Interviewer: The target is human Mucin-6 (MUC6): GHCSLEGGSFVTTFDARPYRFHGTCTYILLQSPQLPEDGALMAVYDKSGVSHSETSLVAVVYLSRQDKIVISQDEVVTNNGEAKWLPYKTRNITVFRQTSTHLQMATSFGLELVVQLRPIFQAYVTVGPQFRGQTRGLCGNFNGDTTDDFTTSMGIAEGTASLFVDSWRAGNCPAALERETDPCS

The starting minibinder is: SMKRIRVYIEVEGDPEKIEEAAAKIEEIAKELGVETFVFVREEDGKTVVVILVEGDEEKVKEFVERVREILKELGAKVEVEEEEL

Predicted structure:
């Protein structure tokens, strides 16, 4: 299964359903019982460019009981807040520089993350077949049916990406309403 | 150095009532300056909402106390587990 997070907040789910959203929060990309230690993959979005409505990916976070691995657009990799030299290895996870512009997180549990650092910060999530029908979050449910990929955190299938994406907020959000009421600059 | 802790608040109860509290819980997190992550998992056929909170020890403990009170008033079962970082 492949899920992509590409420029301008474009997402393609594991079931190949494309959508776009505008948001400045941390969102759950992927939860699954296949991820050990209550693991979750999350994405951080913030404002980009000159447009108030444009948002882009600024970091990817893998969180479990043991680890909080952050790969950010400043090209720093941390675990539990401590900067790490690459290649960085735990029992089940290896983070390494794949090329001058790409980092890879490989795992023993069937999750692979490739992060393009330049020219645009983008991410590509690959999961093994054991994840089929067992994923939740912005990357969808991986069940071969695109009609229910917009299933919210409460289990409600939505027809619009905005309601679906908002349900998967996982972290503290900037005051989006205050940003929307900001005077034009 | 300042001590940072990570706490898991595991919540079992009516998902709609827990969602009603979400805005208040988020406001408390912003007030205290703690980082929160919310996700849902299934355990033994039951839905469990997990609130992970991370930050300064004193602020996290205050967050946990206030959030636990809110959730218990809604009739939710609440379990708390601290992780050392």
């Amino acid at each position: 299964g492949h899920c992509s997070l590409e420029g301008g907040s474009f997402v393609t789910t594991f079931d190949a359903r494309p959508y776009r959203f505008h948001g400045t929060c941390t969102y759950i990309l992927l939860q699954s019982p296949q991820l050990p230690e209550d693991g979750a993959l999350m994405a951080v979005y913030d404002k980009s460019g000159v447009s108030h409505s444009e948002t882009s990916l600024v970091a990817v976070v893998y969180l479990s009981r043991q680890d909080k691995i952050v790969i950010s657009q400043d090209e720093v990799v941390t675990n539990n807040g401590e900067a790490k030299w690459l290649p960085y290895k735990t029992r089940n996870i290896t983070v390494f520089r794949q090329t001058s512009t790409h980092l890879q997180m490989a795992t023993s549990f069937g999750l692979e993350l490739v992060v393009q650092l330049r020219p645009i910060f983008q991410a590509y999530v690959t999961v093994g077949p054991q994840f089929r029908g067992q994923t939740r979050g912005l990357c969808g449910n991986f069940n071969g049916d695109t009609t229910d990929d917009f299933t919210t955190s409460m289990g409600i299938a939505e027809g619009t990406a905005s309601l679906f994406v908002d349900s998967w907020r996982a972290g503290n959000c900037p005051a989006a309403l205050e940003r929307e009421t900001d005077p034009c600059s | 150095s300042m001590k940072r802790i990570r706490v898991y608040i595991e919540v079992e109860g009516d998902p709609e009532k827990i969602e009603e509290a979400a805005a208040k819980i988020e406001e408390i997190a912003k007030e205290l300056g703690v980082e929160t992550f919310v996700f849902v998992r299934e355990e033994d056929g039951k839905t469990v909402v997990v609130i992970l909170v991370e930050g300064d020890e004193e602020k996290v403990k205050e967050f946990v106390e206030r959030v636990r009170e809110i959730l218990k008033e809604l009739g939710a079962k609440v379990e708390v587990e601290e992780e050392e970082l």

All structures and outcomes here are computed rather than measured, so real binding may differ.

What's the predicted effect of A29Y/T36Y/V38Y on binding?

Designer: Negative. In the starting binder, T36 on strand 2 hydrogen-bonds to target N172, which A29 on helix 1 only grazes, and V38 pairs backbone to backbone with target A170. With three tyrosines there, the binder cannot be placed reliably. Crowding is plausible, but no single mutation can be blamed. The start remains the baseline.

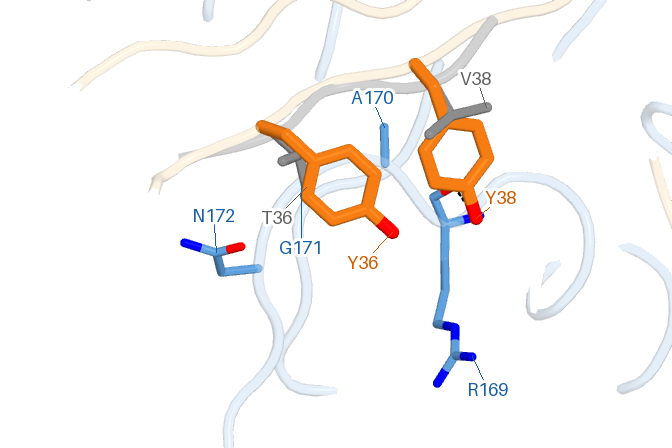
V38Y and T36Y beside target R169, A170, G171 and N172, with old side chains gray, new ones orange and target residues blue. Dashes in these pictures mark polar contacts in a single prediction; the text goes by what most predictions agree on, which may be fewer bonds.

Interviewer: Does R6N/P15N/E19V give the target a stronger partner than the baseline?

Designer: No, a weaker one is predicted, so it is dropped. Binder R6 on strand 1 hydrogen-bonds to target N80. On the helix, P15 rests against target M154, while E19 has no lasting contact. The variant has no dependable pose, perhaps because asparagine replaces neither arginine's reach nor proline's nonpolar ring.

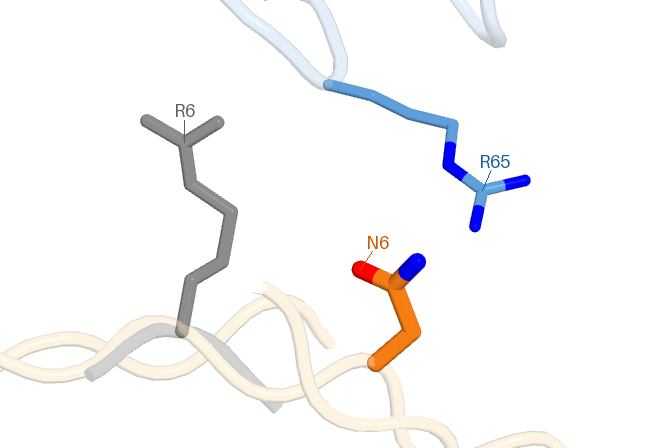
R6N with target R65, the old binder laid onto the new pose.

Interviewer: Is A23L/T36V/V40Y neutral for binding?

Designer: No, it's predicted to be beneficial, and it becomes the baseline. On strand 2, Y40 lies against target S153 and M154, and its backbone hydrogen bond moves from target R136 to Q31. Binder V36 lacks threonine's hydroxyl and loses the bond to target N172, while binder L23 makes no stable contact. The added packing may help, but it isn't isolated.

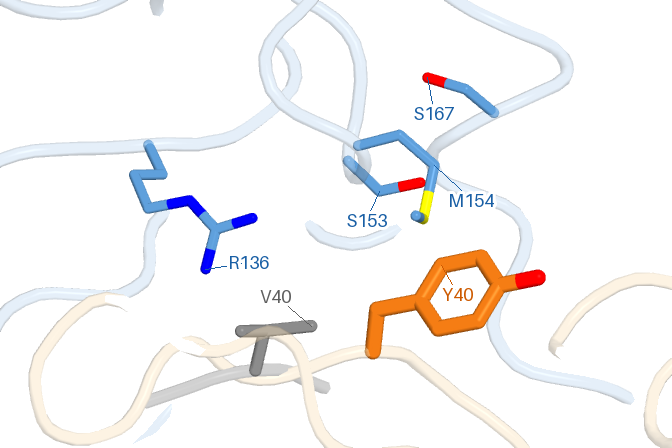
V40Y with target R136, S153, M154 and S167.

Interviewer: Does Y40V/L52F push affinity up or down?

Designer: Neither direction, the prediction suggests, so the baseline stays. Binder V40 gives up the ring's packing and bonds to target R136 again. On strand 3, F52 keeps leucine's contact with target L63 and also reaches S64 and R65. The changes may cancel, or both may matter little.

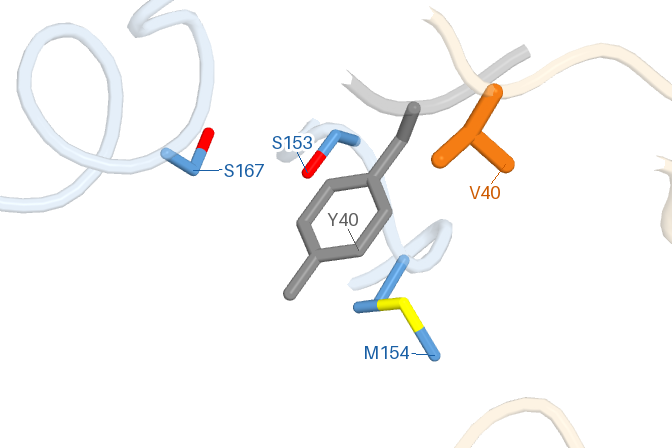
Y40V with target S153, M154 and S167.

Interviewer: Is the binder worse than the baseline after E35D/Y40V/V48T?

Designer: Yes, it's expected to bind worse, has no reliable pose, and is set aside. Binder E35 forms a salt bridge with target K68, which the shorter aspartate might not reach. Binder V48 has no regular target contact, so a polar threonine there might instead disturb the fold. Y40V is less suspect, since the previous variant tolerates it.

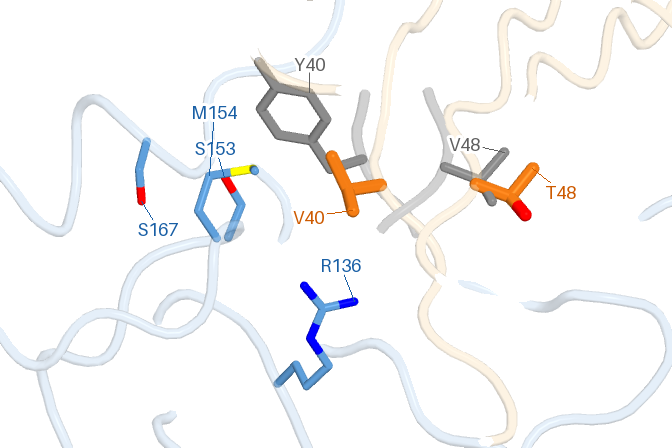
Y40V and V48T with target R136, S153, M154 and S167.

Interviewer: With Y40V/V50T, would the binder hold on more firmly?

Designer: Yes, more firmly as modelled, and both mutations carry forward. The contacts don't readily explain it. Binder V40 only skims target R136, S153 and M154, and position 50 on strand 3 stays off the interface. Elsewhere, binder F39 gains packing against target M42, while binder Y8 loses its hydrogen bond to the backbone of target S64.

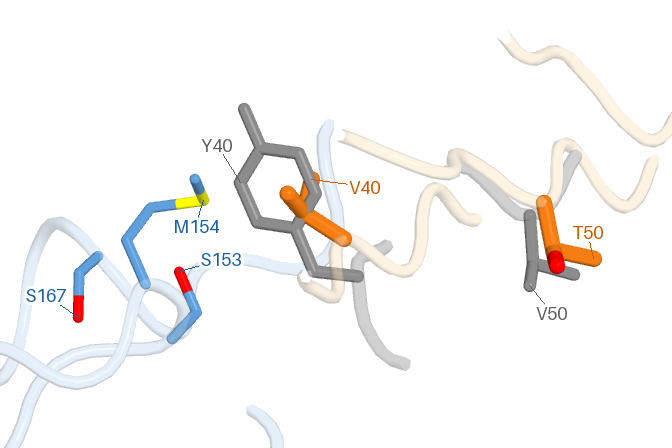
Y40V and V50T with target S153, M154 and S167.

Interviewer: What's the effect of R6Y/T50V/E54T on binding?

Designer: Strongly negative in the prediction, so the baseline stands. The binder loses the arginine that bonds to target N80 and the strand 3 glutamate that pairs with target K68, and no trustworthy pose emerges. Removing two long, charged side chains may be responsible, though the reversal at position 50 could contribute.

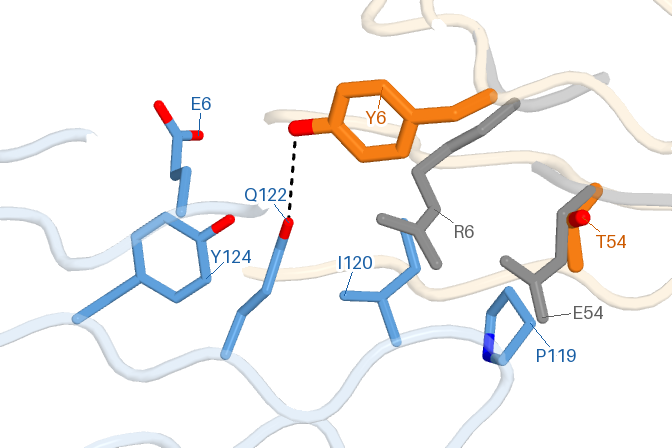
R6Y and E54T with target E6, P119, I120, Q122 and Y124, the old binder laid onto the new pose.

Interviewer: Could you check whether F37W makes a stronger partner?

Designer: It makes a weaker one, by prediction, and isn't kept. Binder F37 on strand 2 nestles among target T26, M42, K68 and A170. Tryptophan keeps the last three but loses T26, which suggests its larger double ring fits this patch less well.

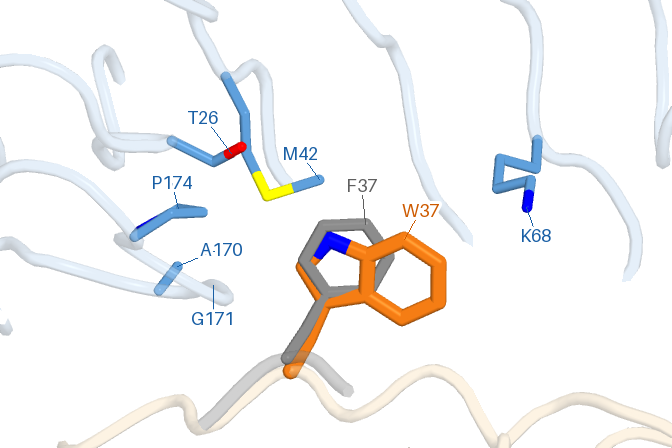
F37W with target T26, M42, K68, A170, G171 and P174.

Interviewer: Is R6T/E81D a neutral change?

Designer: No, it's computed to be highly detrimental, and the baseline is unchanged. Binder R6 reaches target N80, and E81 on strand 4 forms a salt bridge with target R65. Both replacements are shorter and may fall short of those partners, but the pose is too uncertain to tell.

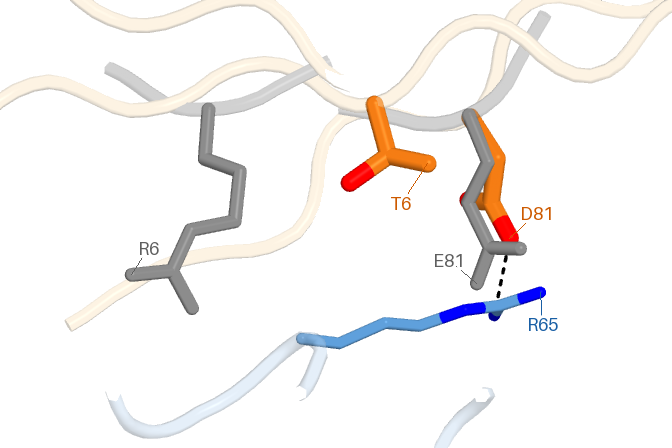
R6T and E81D with target R65, the old binder laid onto the new pose.

Interviewer: In your opinion, does F37Y/T50V move affinity up or down?

Designer: Predicted affinity goes up, making this the baseline. Binder Y37 keeps a single ring against target T26, M42 and A170, though no longer against K68, and binder Y8 regains its bond to target S64. Binder V50 remains off the interface, where valine may suit the fold, although an earlier gain includes the opposite swap. Neither mutation earns sole credit.

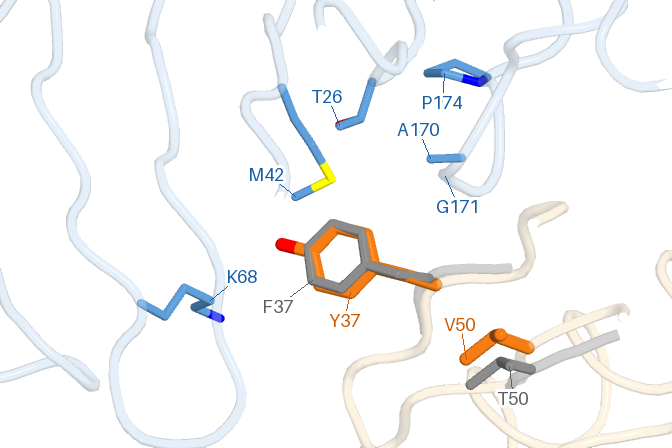
F37Y and T50V with target T26, M42, K68, A170, G171 and P174.

Interviewer: Does V36I/Y37F leave a worse binder?

Designer: Yes, it's predicted to bind far worse, and is discarded. Binder V36 brushes target A170, and I36 brushes G171 and N172 as well. Binder F37 trades target A170 for K68, and binder F39 also loses A170. The bulkier isoleucine may nudge strand 2 out of place, though this variant alone can't separate the mutations.

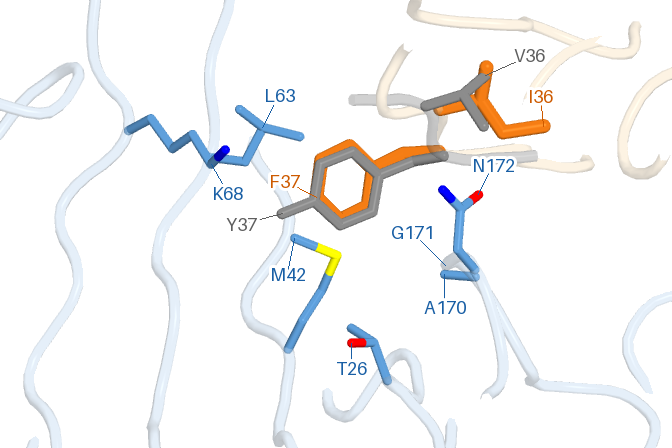
Y37F and V36I with target T26, M42, L63, K68, A170, G171 and N172.

Interviewer: Would Y37I/L52F hold the target more firmly?

Designer: No, far less firmly as modelled, so neither is kept. Binder I37 retains target M42 and A170 and gains L63, but loses T26. Binder F52 again spans target L63, S64 and R65. Since L52F appears earlier in a neutral variant, losing the flat ring at 37 is the likelier cause.

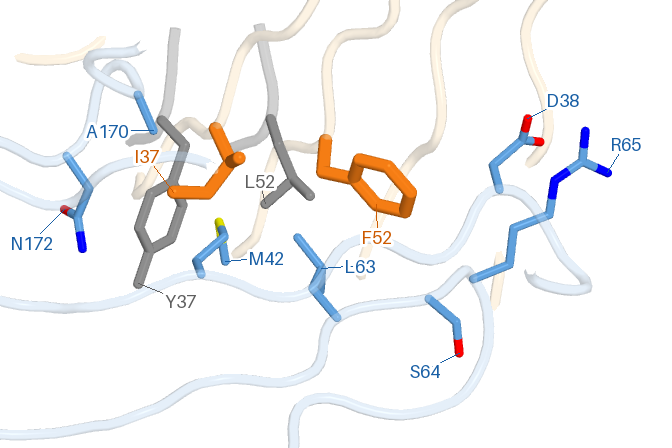
Y37I and L52F with target D38, M42, L63, S64, R65, A170 and N172.

Interviewer: How does E19L/Y37F/T47L affect predicted binding?

Designer: Positively, and all three carry forward. Binder L19 now lightly touches target M154, and L47 on strand 3 takes over threonine's contact with it. Leucines plausibly suit that nonpolar methionine better. Binder F37 touches target T26, M42 and A170, as tyrosine does. Phenylalanine therefore looks acceptable, which casts suspicion on V36I in the earlier pair.

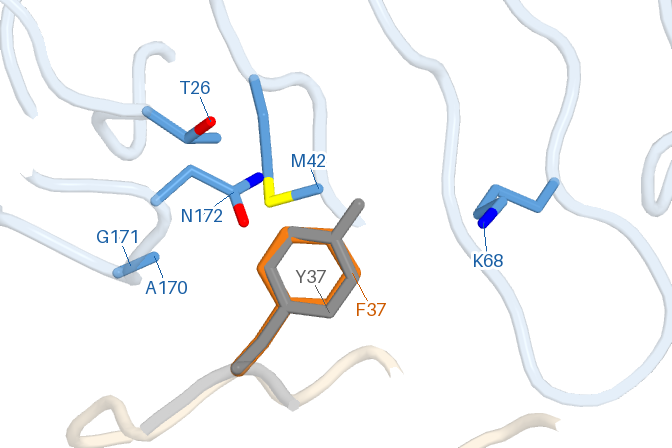
Y37F with target T26, M42, K68, A170, G171 and N172.

Interviewer: Does L23D/E26Y/L52W give the target a stronger partner?

Designer: Yes, a stronger one is predicted, and it becomes the baseline. On the helix, D23 loses leucine's faint contact with target R169, and Y26 exchanges a salt bridge to R169 for packing against target G171 and N172. Binder W52 extends from target L63 to K68, while binder E54 loses its salt bridge to that lysine. Broader aromatic packing may outweigh the two lost charge pairs.

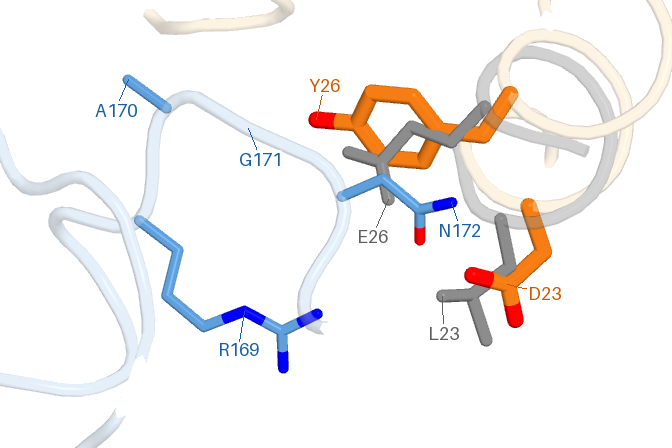
E26Y and L23D with target R169, A170, G171 and N172.

Interviewer: Which design is best overall?

Designer: That last variant, which has a confidently modelled interface and is predicted to bind far better than the start. It carries E19L/A23D/E26Y/T36V/T47L/L52W: SMKRIRVYIEVEGDPEKILEAADKIYEIAKELGVEVFVFVREEDGKLVVVIWVEGDEEKVKEFVERVREILKELGAKVEVEEEEL

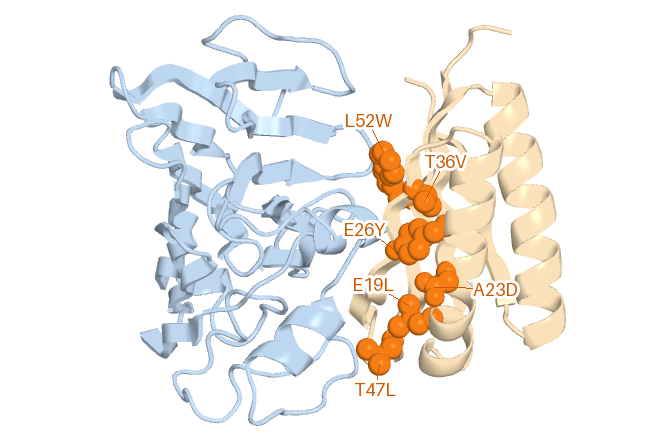
The final complex, with the target pale blue, the binder pale orange and side chains that differ from the start as orange spheres.

Interviewer: What does this target want from a binder?

Designer: The predictions favor a strand 2 whose backbone bonds to target A170 and Q31 through V38 and V40, with phenylalanine or tyrosine at 37 against target M42 and A170, and F39 against target I28 and L63. Around it, they favor leucines at binder 19 and 47 beside target M154, and aromatics at binder 26 and 52, though these gains come in groups. The best design also keeps its polar anchors: R6 for target N80, E35 for target K68, and E10, E81 and E83 around target R65.

The predictions disfavor tryptophan at binder 37. With less certainty, because the mutations come combined, they also disfavor isoleucine there, anything bulkier than valine at 36, replacing R6, and shortening the glutamates at 35 and 81.